A tryptophan sits on the helical surface of the tryptophan-rich sensory protein from Streptomyces, offering its broad, flat ring to anything that lies against it. This protein is our target, and the binder is a 66-residue minibinder. Every structure and binding effect described here is a computational prediction, not a measurement.

Target: MGAARRIQKRLGRRGSILAGIGTMELVYGLQVVIDPRYGVVRGVGVLTHLRPMPWWGVLWMLCGAAALVLAFEPKPKWDRWGFAAAWVPMEIWSLANLVAWLSGDFHQAWTSAVTWGVWAYIVTAINRWPEYYVRGNEYGA

Starting binder: DGNELLDAISAAIDEYYGPRIAAADAEAAKGSEKGKEKLAVLTFLSLLFKHLRIAVRVMFDDDDDN

Predicted starting complex, target first:
Amino acid sequence: MGAARRIQKRLGRRGSILAGIGTMELVYGLQVVIDPRYGVVRGVGVLTHLRPMPWWGVLWMLCGAAALVLAFEPKPKWDRWGFAAAWVPMEIWSLANLVAWLSGDFHQAWTSAVTWGVWAYIVTAINRWPEYYVRGNEYGA
Amino acid sequence: DGNELLDAISAAIDEYYGPRIAAADAEAAKGSEKGKEKLAVLTFLSLLFKHLRIAVRVMFDDDDDN
Repeated sequence: MGAARRIQKRLGRRGSILAGIGTMELVYGLQVVIDPRYGVVRGVGVLTHLRPMPWWGVLWMLCGAAALVLAFEPKPKWDRWGFAAAWVPMEIWSLANLVAWLSGDFHQAWTSAVTWGVWAYIVTAINRWPEYYVRGNEYGA
Repeated sequence: DGNELLDAISAAIDEYYGPRIAAADAEAAKGSEKGKEKLAVLTFLSLLFKHLRIAVRVMFDDDDDN
């Protein structure tokens, strides 16, 4: 049995998803900090009017780290903060790409706006899912 | 009631950003590149705060008793 499967058994369903999302956000944020090339950040140019792009990369990494830490949180309502942290950079990217498309700055930004928007929606939807092994039959509530 | 709270928060966001967006839109209509920049930033911030309040409500104020 691989290490990934042992970690998955420890986390449960909600925690496994949250850990995956947090890991992705850490990697994405690191890439944004190190090398903010046009292909990754072209559609979020509005953000540079507020803060330098590496600042937003750090935001991704902080939110991803928070999601990873909270993926192991045993208290049911506290893992919602992990999903909220994971949601933030996705929504920011979605809205920034939407603005780039509407203003005409980047014609293909609508695809990224939809992609990140769908992920943000999925995170909110998963946050509402019951954790079967944590809240269901074991606790009787 | 939750819908009244969401409407009040949305109204507050519109009260703050609405005049600023209108001013930036007028500048952009005159061809000002700075006006277009302001319009983009203000539009982004307005939408972000509206979605943030909704997401917080959905994630934390949801009734989890099924």

The binder lays its second helix along the site. Binder E37 and V41 meet target H49, binder F44 sits among aliphatic side chains, binder H51, L52, A55 and M59 line up along target W87, and binder F60 reaches target R80 and W81. Each variant is compared with the template, meaning the best design so far.

Would the F44I variant be preferred over the starting template for engaging the target?

Prediction: No, the template binds better. Binder F44 nestles among target V46, L47, L50, I92, L95 and A96. With isoleucine there, the binder can no longer be placed reliably. Isoleucine is hydrophobic too, but its shorter, branched shape probably cannot fill the space the ring occupies.

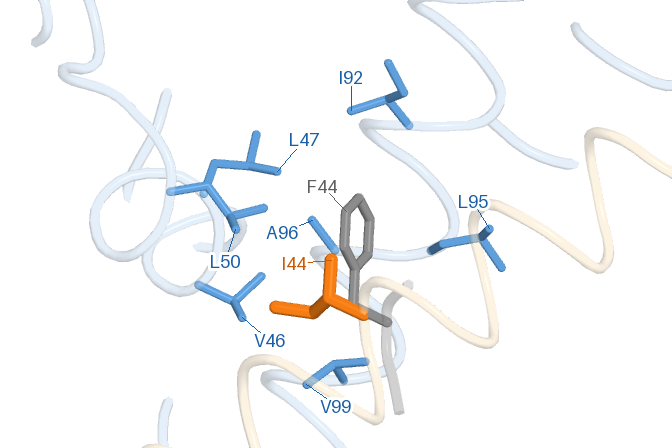
F44I laid onto the template's pose, with the old side chain in gray, the new one in orange, and target residues including V46, L50, I92 and L95 in blue. Each close-up shows one of several predicted models, with close polar atoms joined by dashes; some don't hold up in repeat predictions, and the text doesn't count them.

What are F44Y, L45R and D64N together likely to do to binding?

Prediction: Likely diminish it. In the template, binder F44 fills its hydrophobic pocket, L45 grazes target L50, and binder D64 makes no lasting contact. The variant's pose is uncertain. A hydroxyl and a positive charge may both be unwelcome near such a greasy patch, though no single edit can be blamed.

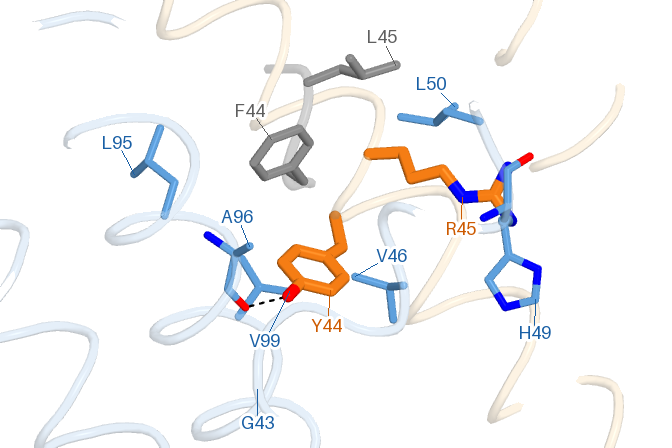
F44Y and L45R, with target residues including V46, H49, L50 and L95.

True or false: the L45Y variant and the template are expected to bind about equally?

Prediction: True, about equally. Binder L45 only brushes target L50, so this edge position may have room for a larger side chain. The variant yields no dependable pose to confirm that, and the template keeps leucine.

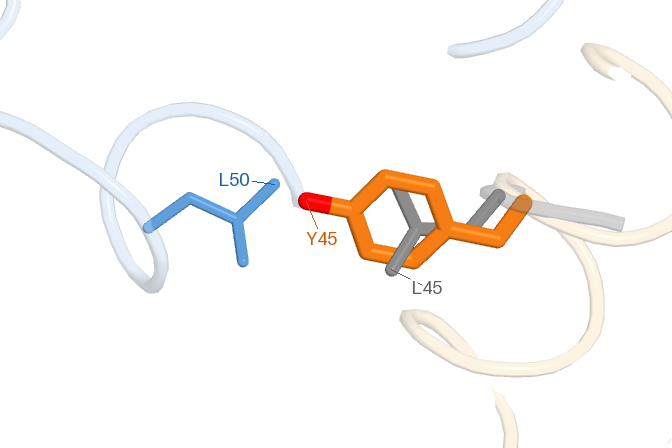
L45Y beside target L50.

Is the L5Q variant a gain, a loss or neutral for binding?

Prediction: A gain. Position 5 lies in the binder's first helix, where neither leucine nor the more polar glutamine keeps in touch with the target. The contacts do not explain the improvement. L5Q joins the template.

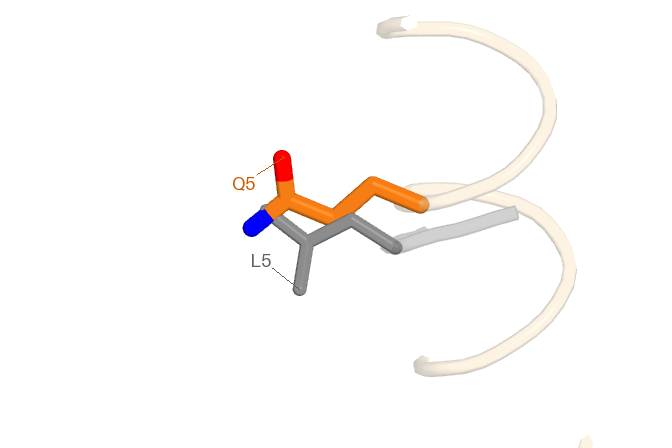
L5Q on the binder, with no target residue near enough to draw.

Would M59F hurt how this binder sticks to the target?

Prediction: No, likely no real effect. Binder M59 rests against target A84, W87, T124 and N127. Phenylalanine keeps those neighbors, adds target F83 and V123, and makes a backbone hydrogen bond to target N127. Binder H51 and V58 also pick up contacts. Touching more of the target brings no predicted advantage here, so methionine stays.

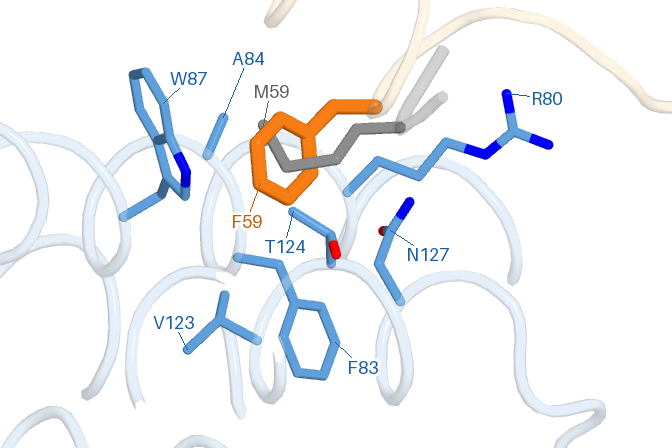
M59F among target residues including F83, W87, V123 and N127.

A colleague expects the L52I variant to bind more poorly than the template. Is that so?

Prediction: No, it binds more strongly. Both leucine and isoleucine lean on target W87, but in the variant binder L48 also reaches target I92, and binder H51 settles against W87. Isoleucine branches closer to the backbone, and that change of shape may let the neighboring side chains seat better. L52I is carried forward alongside L5Q.

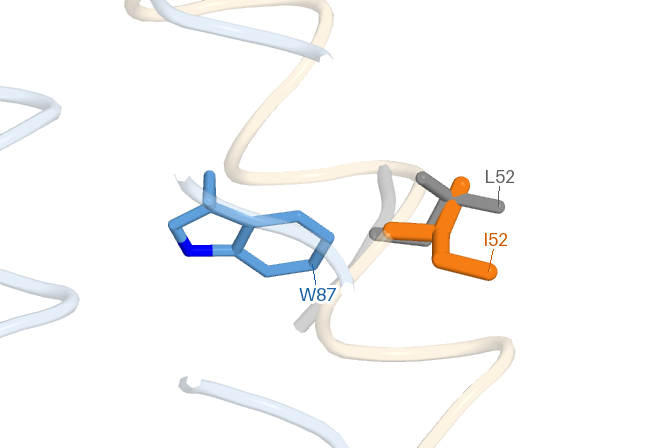
L52I against target W87.

Would a variant with V41I, I52L and M59F be preferred over the template?

Prediction: No, the template binds better. Binder V41 touches target V46, H49 and L50, whereas isoleucine retains only H49. Binder position 52 still meets target W87 but returns to the less favored leucine. Binder F59 spreads onto target F83 and V123 while losing methionine's backbone hydrogen bond to target R80, and the one between binder D61 and target R128 goes too. Any of the edits could contribute to the loss.

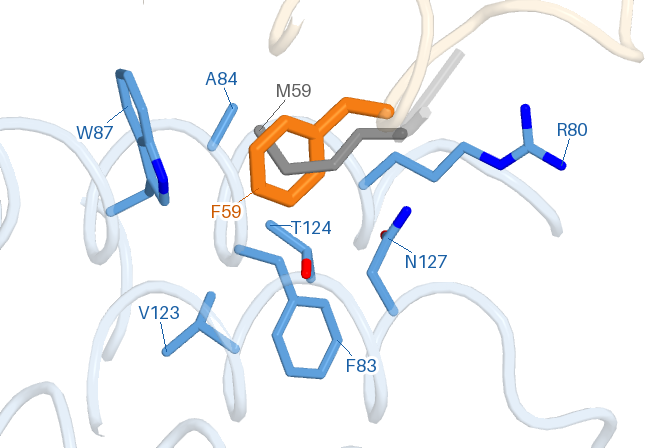
The M59F edit of this variant, with target residues including R80, F83, W87 and V123.

What is L42N likely to do to binding?

Prediction: Likely nothing. Although binder position 42 is on the interface helix, neither leucine nor asparagine engages the target from there, which probably explains the indifference. The template is unchanged.

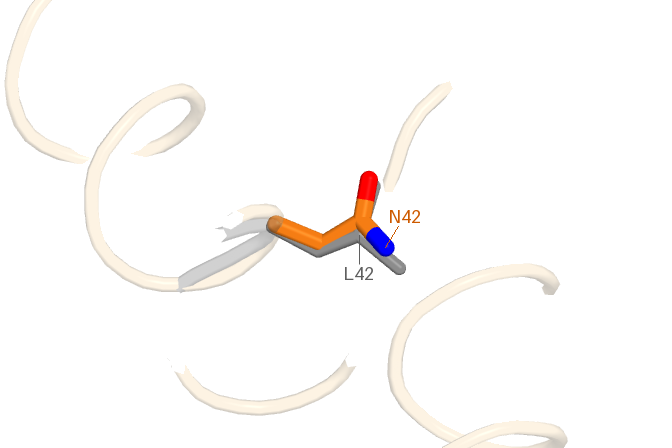
L42N, with no target residue close enough to appear.

True or false: M59F alone, now on the template carrying I52, leaves predicted binding about the same?

Prediction: False; the variant binds worse. The ring again adds target F83 and V123, and the backbone hydrogen bond to target R80 survives. However, binder L48 loses target I92, and binder D61 loses its backbone hydrogen bond to target R128. The bulkier ring may disturb the fit that came with I52, which would explain why an edit that is neutral in one template costs something in another.

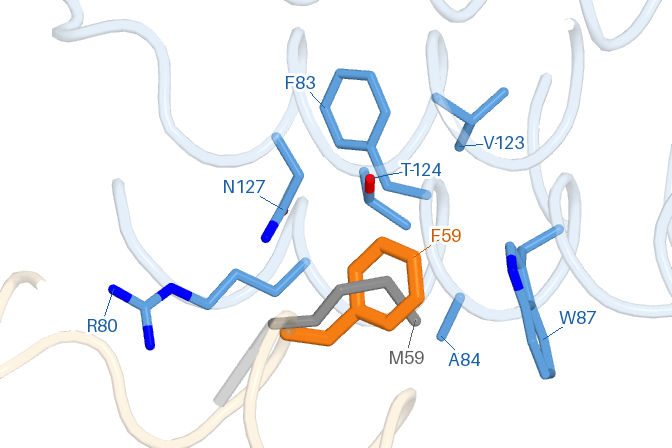
M59F on the I52 template, with target residues including R80, F83, W87 and N127.

Is the variant with A40L, V58L and F60S a gain, a loss or neutral?

Prediction: A large loss. In the template, binder A40 skims target V46 and V99, binder V58 makes a backbone hydrogen bond to target R128, and binder F60 lies against target R80, W81 and A84. No convincing pose emerges for the variant. Trading a large ring for a small, polar serine is a plausible cause, but the two new leucines may share the blame.

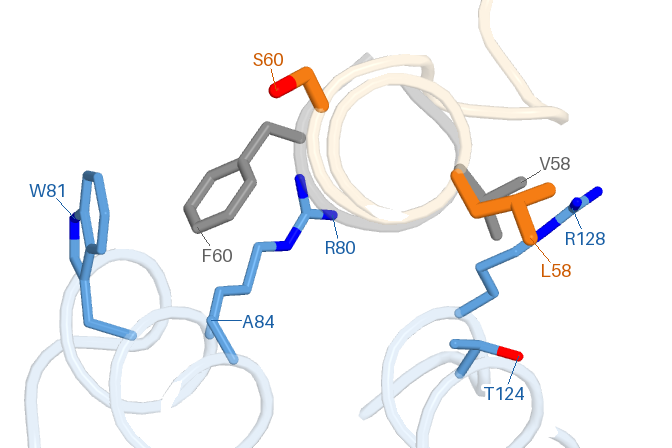
V58L and F60S, with target R80, W81, A84, T124 and R128.

Would A55E hurt the binder's hold on the target?

Prediction: Yes, it is expected to hurt. Binder A55 tucks against target W87. Glutamate keeps that contact and adds a hydrogen bond to target T124, but binder H51 comes off W87. The new bond probably cannot repay the cost of fitting a longer, charged side chain beside the ring.

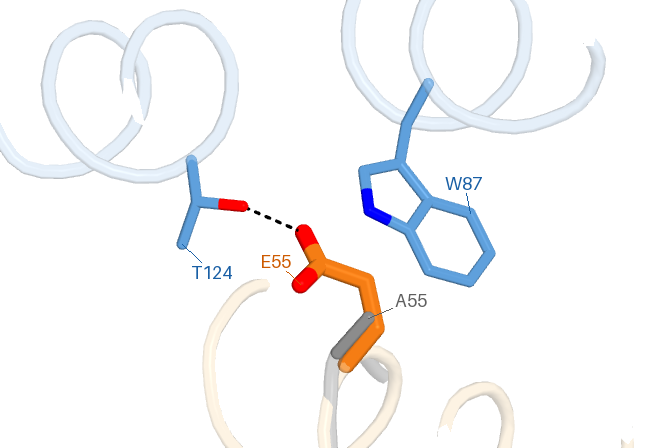
A55E next to target W87 and T124.

Is a colleague justified in expecting the F60R variant to bind more poorly than the template?

Prediction: Yes, and by a wide margin. Binder F60 covers target R80, W81 and A84, and with arginine the binder's placement becomes uncertain. The edit likely sacrifices aromatic packing while bringing a positive charge close to target R80. Here a change at position 60 alone is enough for a large predicted loss.

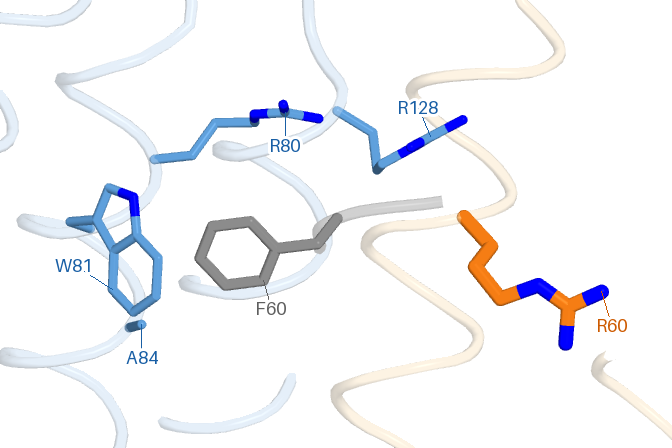
F60R laid onto the template's pose, with target R80, W81, A84 and R128.

Would a variant with D1S, R53V and D61L be preferred over the template?

Prediction: Yes, it binds far better. Binder positions 1, in a loop, and 53, in the second helix, make no persistent target contact before or after. Leucine at binder position 61 gives up aspartate's backbone hydrogen bond to target R128, while binder D63 gains a salt bridge with target R80. Removing these charged side chains may help the helix end settle differently, but the contacts do little to explain so large a gain, and no edit can be credited alone. All three enter the template.

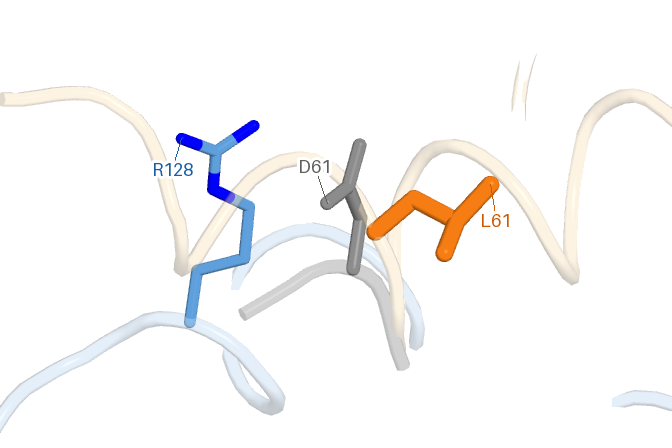
The D61L edit of this variant, near target R128.

What is L47M likely to do to binding?

Prediction: Likely nothing. Binder L47 touches target L95, and the longer methionine reaches target L98 as well. Either hydrophobic side chain seems adequate for this patch, and the template keeps leucine.

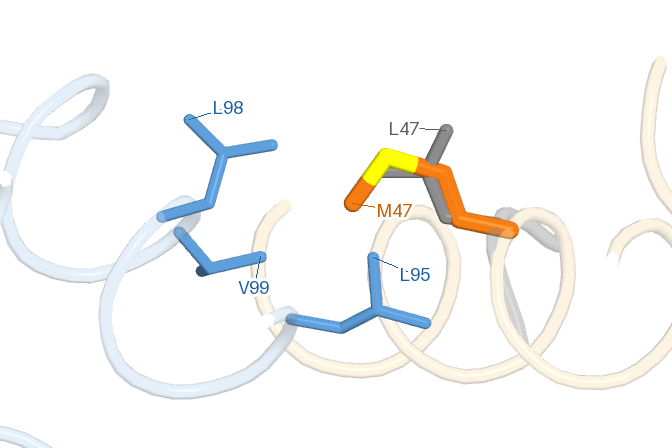
L47M with target L95, L98 and V99.

True or false: the A55P variant and the template should bind about equally?

Prediction: False; the variant binds far worse. Proline still touches target W87, but binder H51 loses its contact with that ring, and binder F44 trades target I92 for V99. Proline lacks the backbone NH that a helix needs for hydrogen bonding, so it probably distorts the helix carrying the interface.

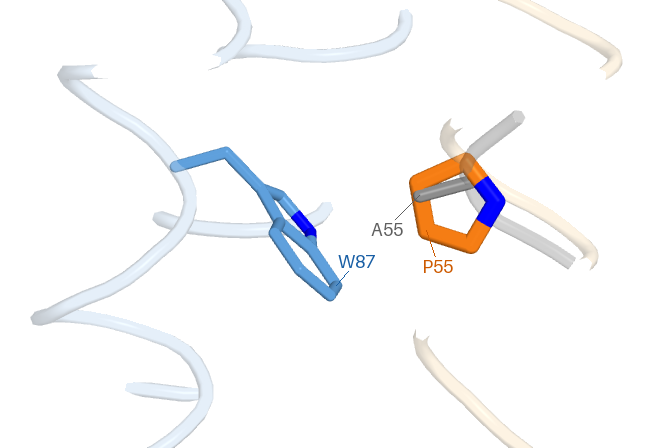
A55P against target W87.

Is the D63P variant a gain, a loss or neutral?

Prediction: Neutral. Binder D63 forms a salt bridge with target R80, and proline leaves the target alone. That suggests the bridge is dispensable, and unlikely to be the main source of the gain it arrived with. Proline is probably tolerated here because it falls near the chain's end, beyond the main packing residues. The template keeps D63.

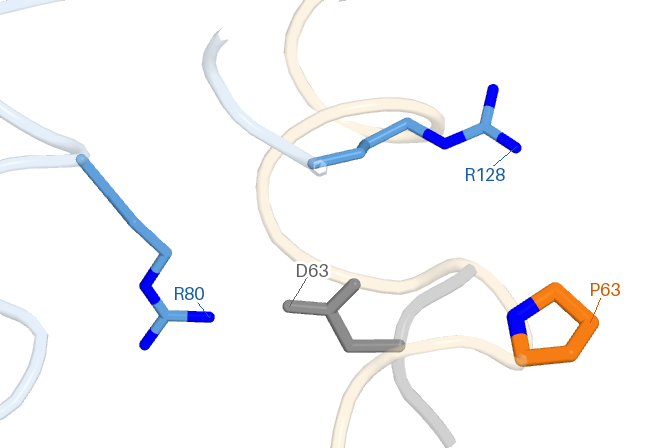
D63P with target R80 and R128.

The best design overall carries D1S, L5Q, L52I, R53V and D61L, and is predicted to bind far better than the start, with a confidently modelled interface.

Final binder: SGNEQLDAISAAIDEYYGPRIAAADAEAAKGSEKGKEKLAVLTFLSLLFKHIVIAVRVMFLDDDDN

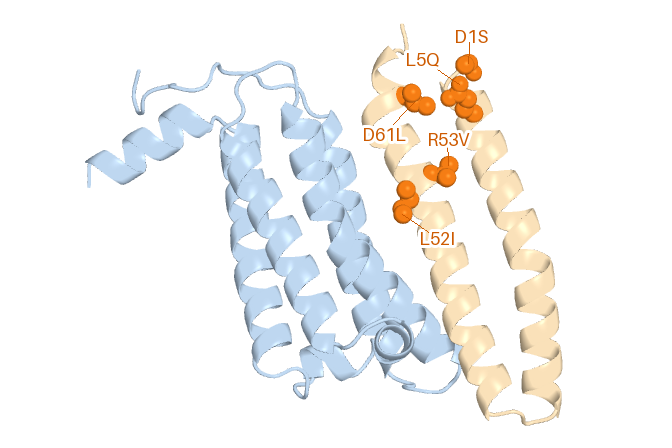
The final complex, with the target in pale blue, the binder in pale orange, and side chains that differ from the start as orange spheres.

For this target, the predictions favor an unbroken helix with a largely hydrophobic face and two phenylalanine anchors: binder F44 in the pocket around target L50, I92 and L95, and binder F60 against target R80, W81 and A84. Along target W87, they favor isoleucine over leucine at binder position 52, a small alanine at 55 and, once I52 is present, flexible methionine at 59. Binder V41, L47 and L48 supply further aliphatic packing, while binder E37 and H51, neither of them varied, meet target H49 and E91 respectively.

Away from the contacts, the predictions prefer binder Q5 and the combination of S1, V53 and L61, and they tolerate the single edits tried at 42 and at the contacting positions 45, 47 and 63. They disfavor isoleucine at 44, arginine at 60, and glutamate or proline at 55. Extra contacts alone are no reason to enlarge a side chain, especially beside target W87.